Engineer: The surface this nanobody covers is an aromatic patch and a nearby strand edge on a DUF2442 domain-containing protein from Clostridium perfringens.

Target: MINNISIYKNYILKIEMNNNEVKYFNVEPYLEFGDFKILKDKNKFKDFEVDELEGINWLNGVLCLSKDTLLKNSYYDD

Starting nanobody: QVQLQESGGGLVQAGGSLRLSCAASGSISSKIFVGWYRQAPGKQREFVAISRGNFEADAGSVKGRFTISRDNAKNTVYLQMNSLEPEDTAVYYCNVLLDGQEYWGQGTQVTVSA

This is the structural model for those sequences.
């Protein structure tokens, strides 16, 4: 269960889990293709919403990532 | 350089399903971005889904209904479309990003009737 999603720095999302674990997802490599190029604007990148399935969306639902994608691409910090 | 050819479009009733295929003329690896876009009459082309490795994203309008996938052994990208609505009527295009260049197919028509 994801408790919170926030910006760590640059294009890295901080994902706080209900079990007190924290994971990070660097989105930057995926901003080179298609409409995801729009999110290179950091003001737009930080302006996301978390949906009821614990995924996120940008641009009022135009670009969505599922919870599964978030977790599969996330990593732990030391 | 890559050539792409979509297939699998057609006429379907609302609530139905279709699977689109996109055959690539060269190897597509898990490190290459692949995607689907669509364009309805009188509208701008809009994002549907993209994939690269474990990264998948979709448009909110198709979330939970459409699934992008690929079979790298067959050099083919798929779009599984379930619970189709008349608003999904459009020409669907696949594309890839290779060496900084985007390559597009010619499109396949999907028509969803009430």
């Amino acid at each position: 269960m994801i408790n919170n999603i926030s910006i760590y720095k640059n294009y890295i999302l901080k994902i706080e889990m209900n079990n007190n674990e924290v994971k990070y997802f660097n989105v930057e490599p995926y901003l080179e293709f298609g409409d995801f190029k729009i999110l290179k604007d950091k003001n737009k990148f930080k302006d996301f919403e978390v949906d009821e399935l614990e995924g996120i969306n940008w641009l009022n639902g135009v670009l969505c990532l599922s919870k599964d994608t978030l977790l599969k691409n996330s990593y732990y910090d030391d | 350089q890559v050539q792409l050819q979509e297939s699998g479009g057609g006429l379907v009733q609302a609530g139905g399903s279709l699977r689109l295929s996109c055959a690539a003329s060269g190897s597509i690896s898990s490190k290459i971005f692949v995607g689907w876009y669509r364009q309805a009459p009188g509208k701008q082309r809009e994002f549907v889904a993209i994939s690269r490795g474990n990264f998948e994203a979709d448009a909110g309008s198709v979330k939970g209904r459409f699934t992008i996938s690929r079979d790298n052994a067959k050099n083919t990208v798929y779009l599984q479309m379930n619970s189709l609505e008349p608003e999904d009527t459009a020409v669907y295009y696949c594309n890839v990003l290779l060496d900084g260049q985007e390559y597009w197919g010619q499109g396949t028509q999907v028509t969803v009737s009430a």

Analyst: Every structure and outcome here is predicted, not measured. Numbering is sequential along each chain, not by an antibody scheme. Both chains have a Phe33, so I mark target residues as such.

Engineer: Take F33P in CDR1 with R52S and E56I in CDR2. Binder Phe33 packs against target Tyr30 and Phe33, Arg52 grazes target Pro29 and Tyr30, and Glu56's backbone hydrogen-bonds to target Thr69. How does affinity compare?

Analyst: It is predicted to be far lower, with no reliable pose. Shrinking two side chains beside target Tyr30 may leave it poorly covered.

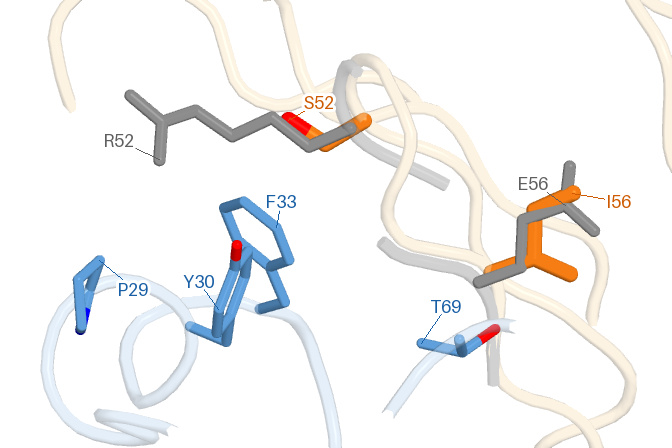
E56I and R52S near target Pro29, Tyr30, Phe33 and Thr69, with old side chains gray, new ones orange and target residues blue. Throughout, dashed lines are the polar contacts of just the one model drawn; the discussion ignores those that don't recur across predictions.

Engineer: Should I expect a boost from F33L, R52I and A57F? Ala57, in CDR2, sits against target Phe36.

Analyst: No, expect a steep decline. The binding position becomes uncertain; perhaps a ring cannot fit where alanine did.

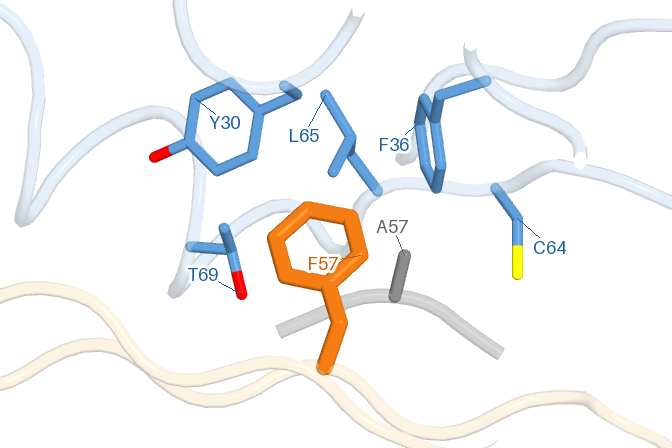
A57F near target Tyr30, Phe36 and Leu65.

Engineer: Does F33L with D58V and N95L at least match the start? Asp58 pairs backbones with target Cys64, and CDR3's Asn95 touches target Phe33.

Analyst: No, it is predicted to fall far short, leaving no trustworthy contacts to explain why.

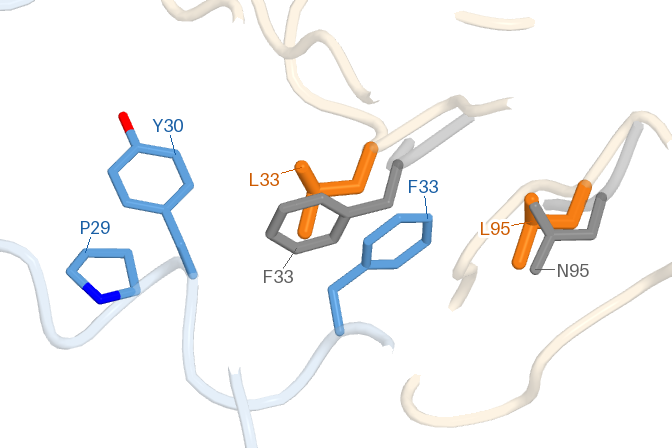
F33L and N95L near target Pro29, Tyr30 and Phe33.

Engineer: Imagine only E56I and D58M, replacing the acidic residues whose backbones bond to target Thr69 and Cys64.

Analyst: Predicted affinity is higher, making this the incumbent, our best so far. Both bonds persist, since they need no particular side chain. Shedding negative charge may suit this acidic target.

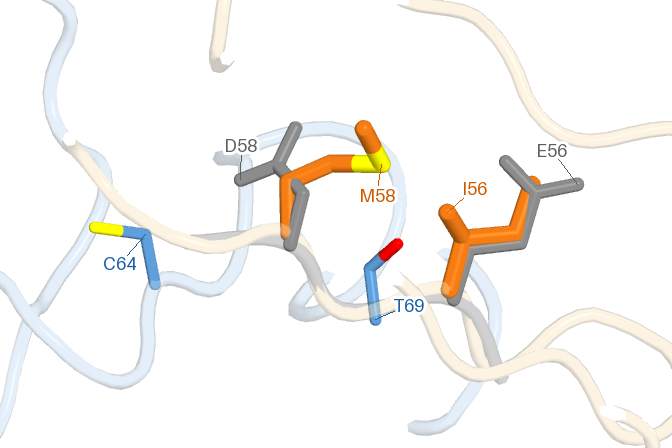
E56I and D58M beside target Cys64 and Thr69.

Engineer: Would F33P, V34A and L97F boost that? CDR1's Val34 brushes target Phe33, and CDR3's Leu97 lies against target Glu32 and Phe33.

Analyst: No, a large decline is likely. Pro33 and Phe97 touch target Phe33, but Ala34 does not. Asn95 and Glu102 also leave that ring, and Glu102 loses its salt bridge to target Lys37, suggesting CDR3 shifts.

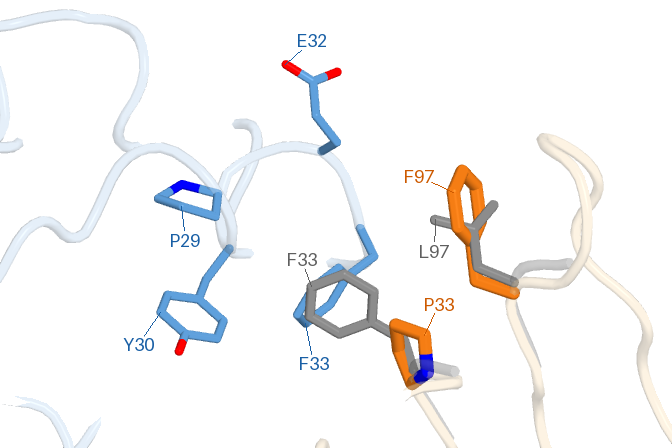
F33P and L97F near target Tyr30, Glu32 and Phe33.

Engineer: Does F33P with just R52S clear the incumbent's bar? Both original residues now rest on target Tyr30.

Analyst: No, it falls far short in the prediction. Pro33 touches only target Phe33 and Ser52 has no lasting contact, so uncovering target Tyr30 may be the cost.

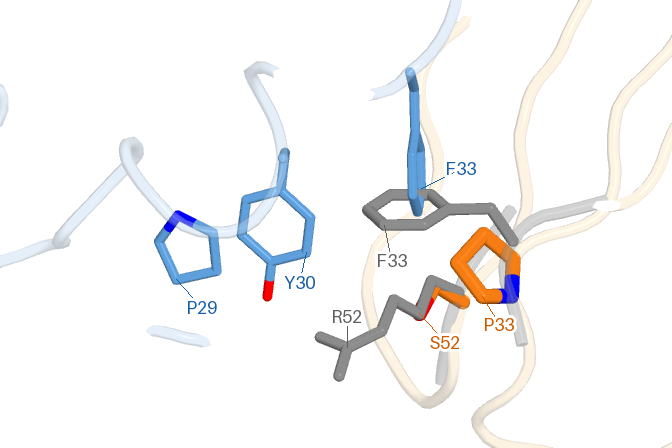
F33P and R52S near target Pro29, Tyr30 and Phe33.

Engineer: How do G35L and A59T compare? CDR1's Gly35 skims target Phe33, and CDR2's Ala59 skims target Gly61, Val62 and Cys64.

Analyst: Predicted affinity is roughly unchanged, so the incumbent stays. Leu35 packs against target Phe33 and Thr59 bonds to target Val62's backbone. Tyr37 loses its bond to target Asp35 and Asn95 its packing, perhaps cancelling the gains.

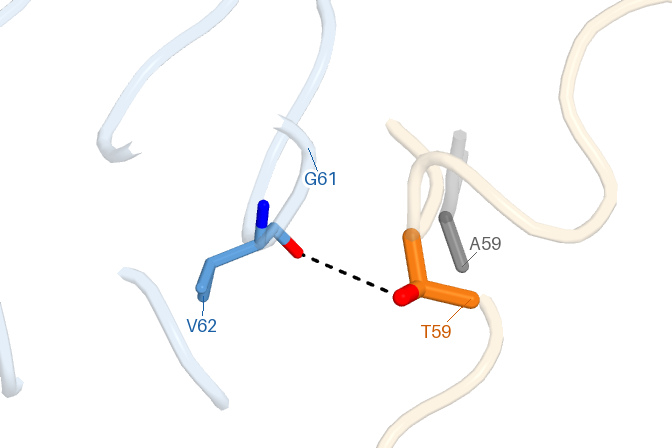
A59T beside target Gly61 and Val62.

Engineer: Should N54P, N95S and L97I help? CDR2's Asn54 touches target Lys72 and bonds through its backbone to target Asn73; the other two contact target Phe33.

Analyst: No, expect a sharp drop, with no dependable pose. Proline may distort CDR2 while the other mutations loosen CDR3's packing.

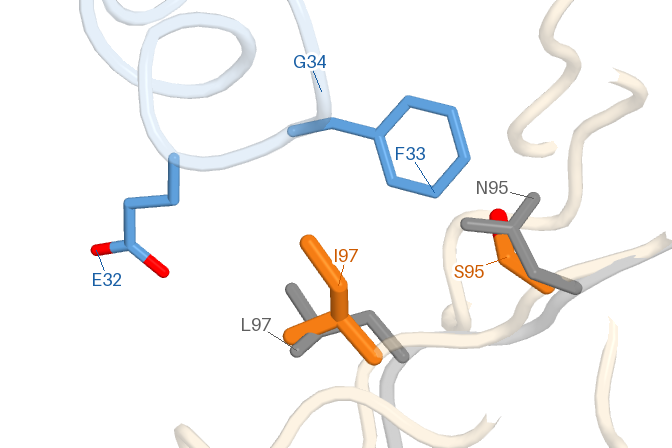
L97I and N95S near target Glu32, Phe33 and Gly34.

Engineer: Is F33P with M58K at least as good? These sites meet the target's aromatic patch and Cys64, respectively.

Analyst: No, it is predicted to be much worse, with no convincing pose. Lysine could make the same backbone bond, so the cause is unclear.

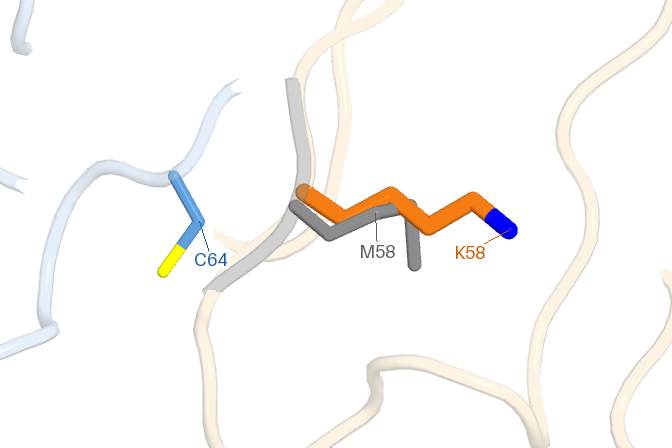
M58K beside target Cys64.

Engineer: Picture V34A, R52K and E102D. Val34 brushes target Phe33, Arg52 rests on target Tyr30, and CDR3's Glu102 reaches target Phe33 and Lys37.

Analyst: Computed affinity is higher, and this becomes the incumbent. Lys52 stays on target Tyr30, while Ala34 and Asp102 make no stable contact. Framework Tyr37 and Phe47 trade target Asp35 for target Phe33, and that aromatic packing may outweigh the lost salt bridge.

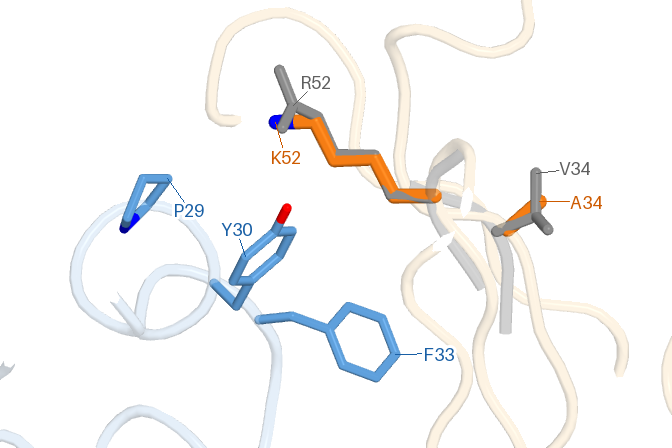
R52K and V34A near target Pro29, Tyr30 and Phe33.

Engineer: Will S29P, F33P and G100K improve on it? Of these, only binder Phe33 has lasting contacts, with target Tyr30 and Phe33.

Analyst: No, expect a large decline. Binder Pro29 and Lys100 stay off the target. Pro33, Lys52 and Phe55 touch target Phe33 while Tyr37 and Phe47 leave it, which does not clearly explain so large a drop.

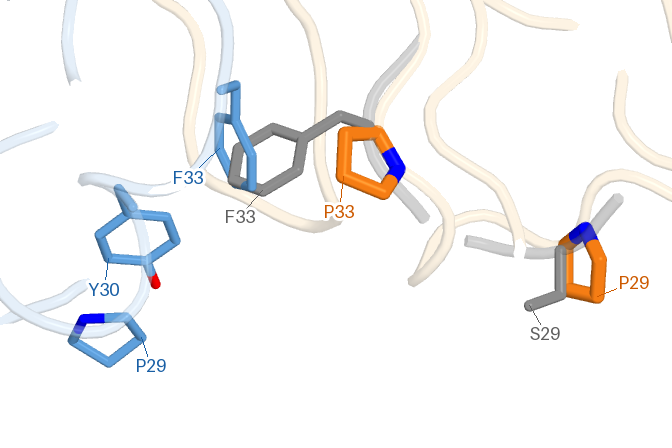
F33P and S29P near target Pro29, Tyr30 and Phe33.

Engineer: Do K52I, N54H and L97F clear the bar? The old residues meet target Tyr30, Asn73, and Glu32 with Phe33, respectively.

Analyst: No, the prediction falls far short. Ile52 and His54 keep their partners and Phe97 loses only target Glu32, so the contacts explain little.

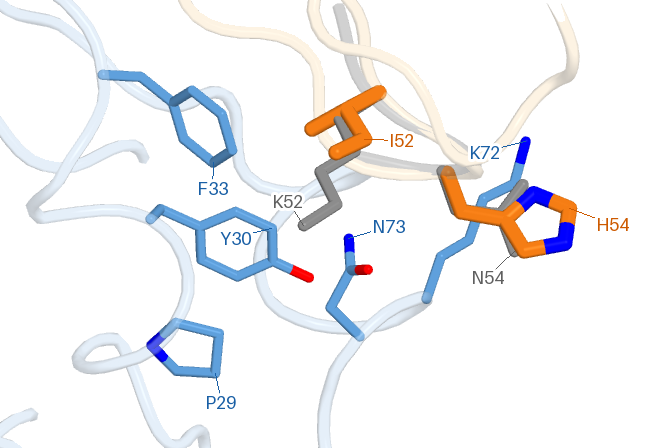
N54H and K52I near target Tyr30, Lys72 and Asn73.

Engineer: How about F33P, K52S and M58Y? The first two sites cover target Tyr30, and Met58 pairs with target Cys64.

Analyst: Predicted affinity is far lower and the pose unreliable. Again, proline with serine may leave target Tyr30 bare.

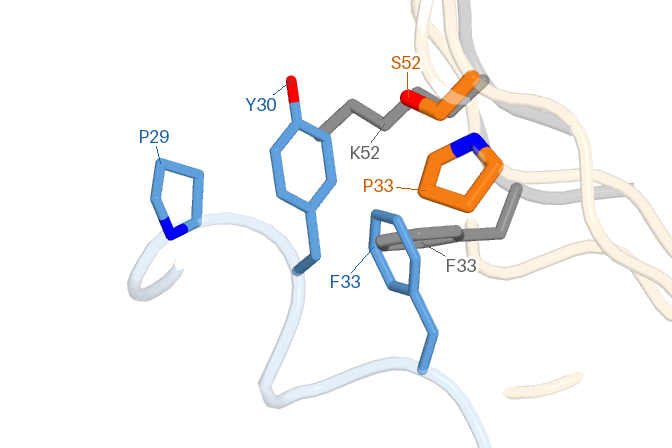
F33P and K52S near target Pro29, Tyr30 and Phe33.

Engineer: Should F33S, F55Y and M58F boost binding? CDR2's Phe55 nestles among target Phe25, Tyr30, Phe36 and Leu65.

Analyst: No, expect a steep fall, with no credible pose. A hydroxyl may be unwelcome in that greasy pocket, though the other mutations could be responsible.

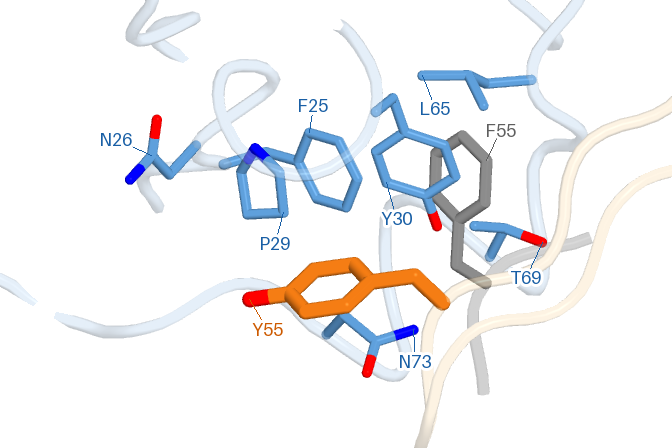
F55Y near target Phe25, Tyr30 and Leu65.

Engineer: Can F33Y, I50N and A59F match the incumbent? CDR2's Ile50 joins binder Phe33 on target Phe33, while Ala59 skims the strand edge.

Analyst: No, the candidate is predicted to fall far short, and its placement is uncertain. Polar asparagine may suit the aromatic patch poorly.

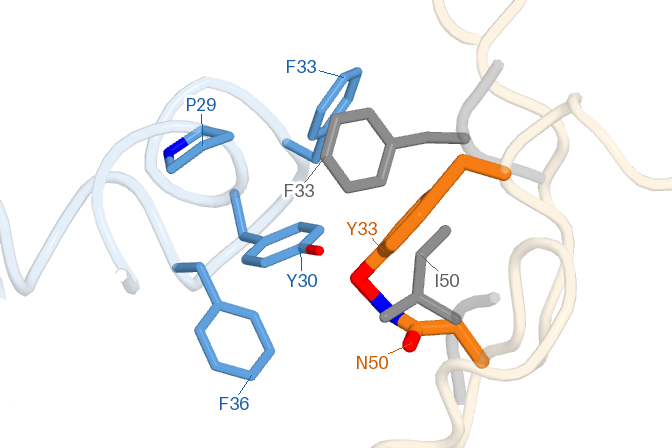
F33Y and I50N near target Tyr30, Phe33 and Phe36.

Engineer: Imagine F55L and N95M, changing the ring in the pocket and a neighbor of target Phe33.

Analyst: Modelled affinity is much lower. Met95 still touches target Phe33, but Leu55 swaps target Phe36 and Leu65 for target Pro29 and Asn73, and Lys52 leaves target Tyr30. CDR2 seems to sit less deeply.

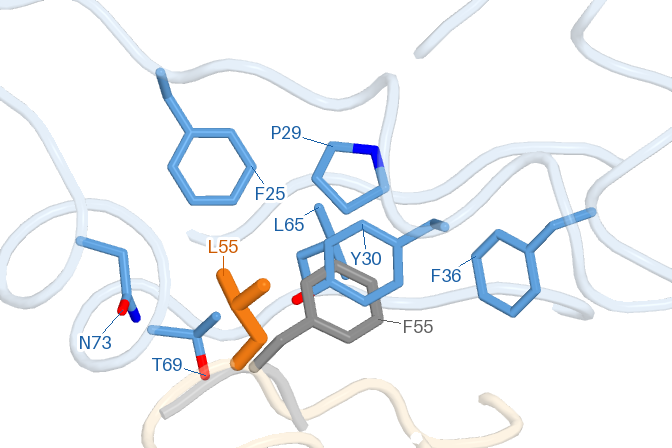
F55L near target Phe25, Pro29, Phe36, Leu65 and Asn73.

Engineer: Should I expect a boost from S29P, F33P and L97F? CDR1's Ser29 is off the interface, binder Phe33 meets target Tyr30 and Phe33, and Leu97 meets target Glu32 and Phe33.

Analyst: Yes, a boost is predicted, giving a new incumbent. Pro33, Phe97 and Lys52 surround target Phe33 as Tyr37 and Phe47 leave it, and Phe97 retains target Glu32. The same prolines fared badly with G100K, so Phe97 may supply packing they need. Yet F33P with L97F lost on an earlier background, so context matters.

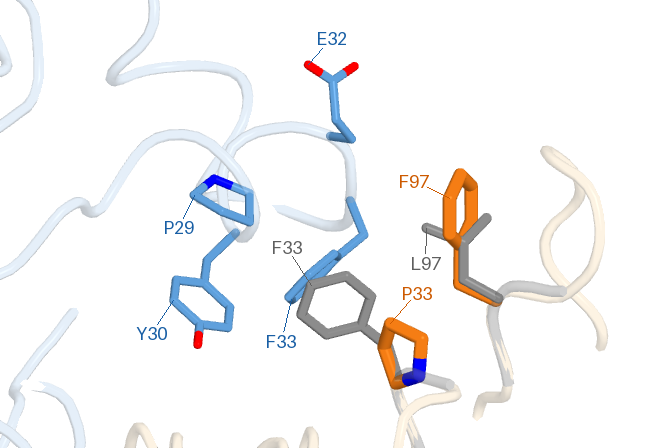
F33P and L97F near target Tyr30, Glu32 and Phe33.

Engineer: Which design is best overall?

Analyst: That one, predicted to bind far better than the start, with a confidently modelled interface: QVQLQESGGGLVQAGGSLRLSCAASGSIPSKIPAGWYRQAPGKQREFVAISKGNFIAMAGSVKGRFTISRDNAKNTVYLQMNSLEPEDTAVYYCNVFLDGQDYWGQGTQVTVSA

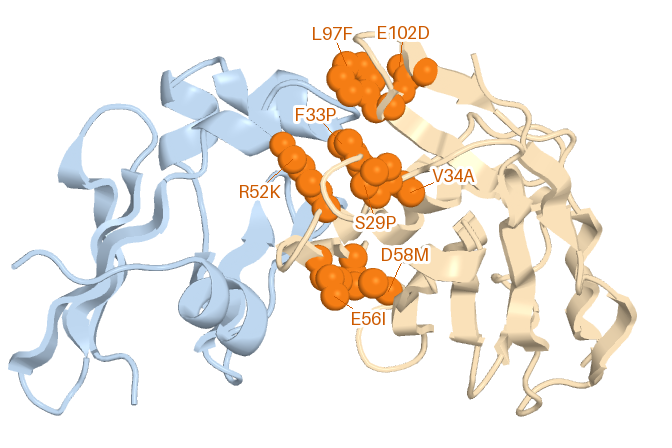
The final complex, with the target pale blue, the binder pale orange and side chains that differ from the start as orange spheres.

Engineer: What does this target want from a binder?

Analyst: The predictions favor phenylalanine at binder position 55 in the hydrophobic pocket, small Ala57 against target Phe36, and long Lys52 across target Tyr30. Target Phe33 takes nonpolar cover from Ile50, Pro33 and Phe97, though that proline succeeded only alongside binder Pro29 and Phe97.

Backbone bonds from Asn54, Ile56, Met58 and Gly60 hold target Asn73, Thr69, Cys64 and Gly61, with nonpolar side chains favored over the acidic pair at 56 and 58. Framework Phe47 rests on target Leu63, and Lys63 forms a salt bridge with target Asp51.

The predictions argue against serine or isoleucine at 52, polarity at 50, bulk at 57, replacing Phe55, and most changes at 33. Every candidate combined mutations, so these are preferences about combinations rather than isolated effects.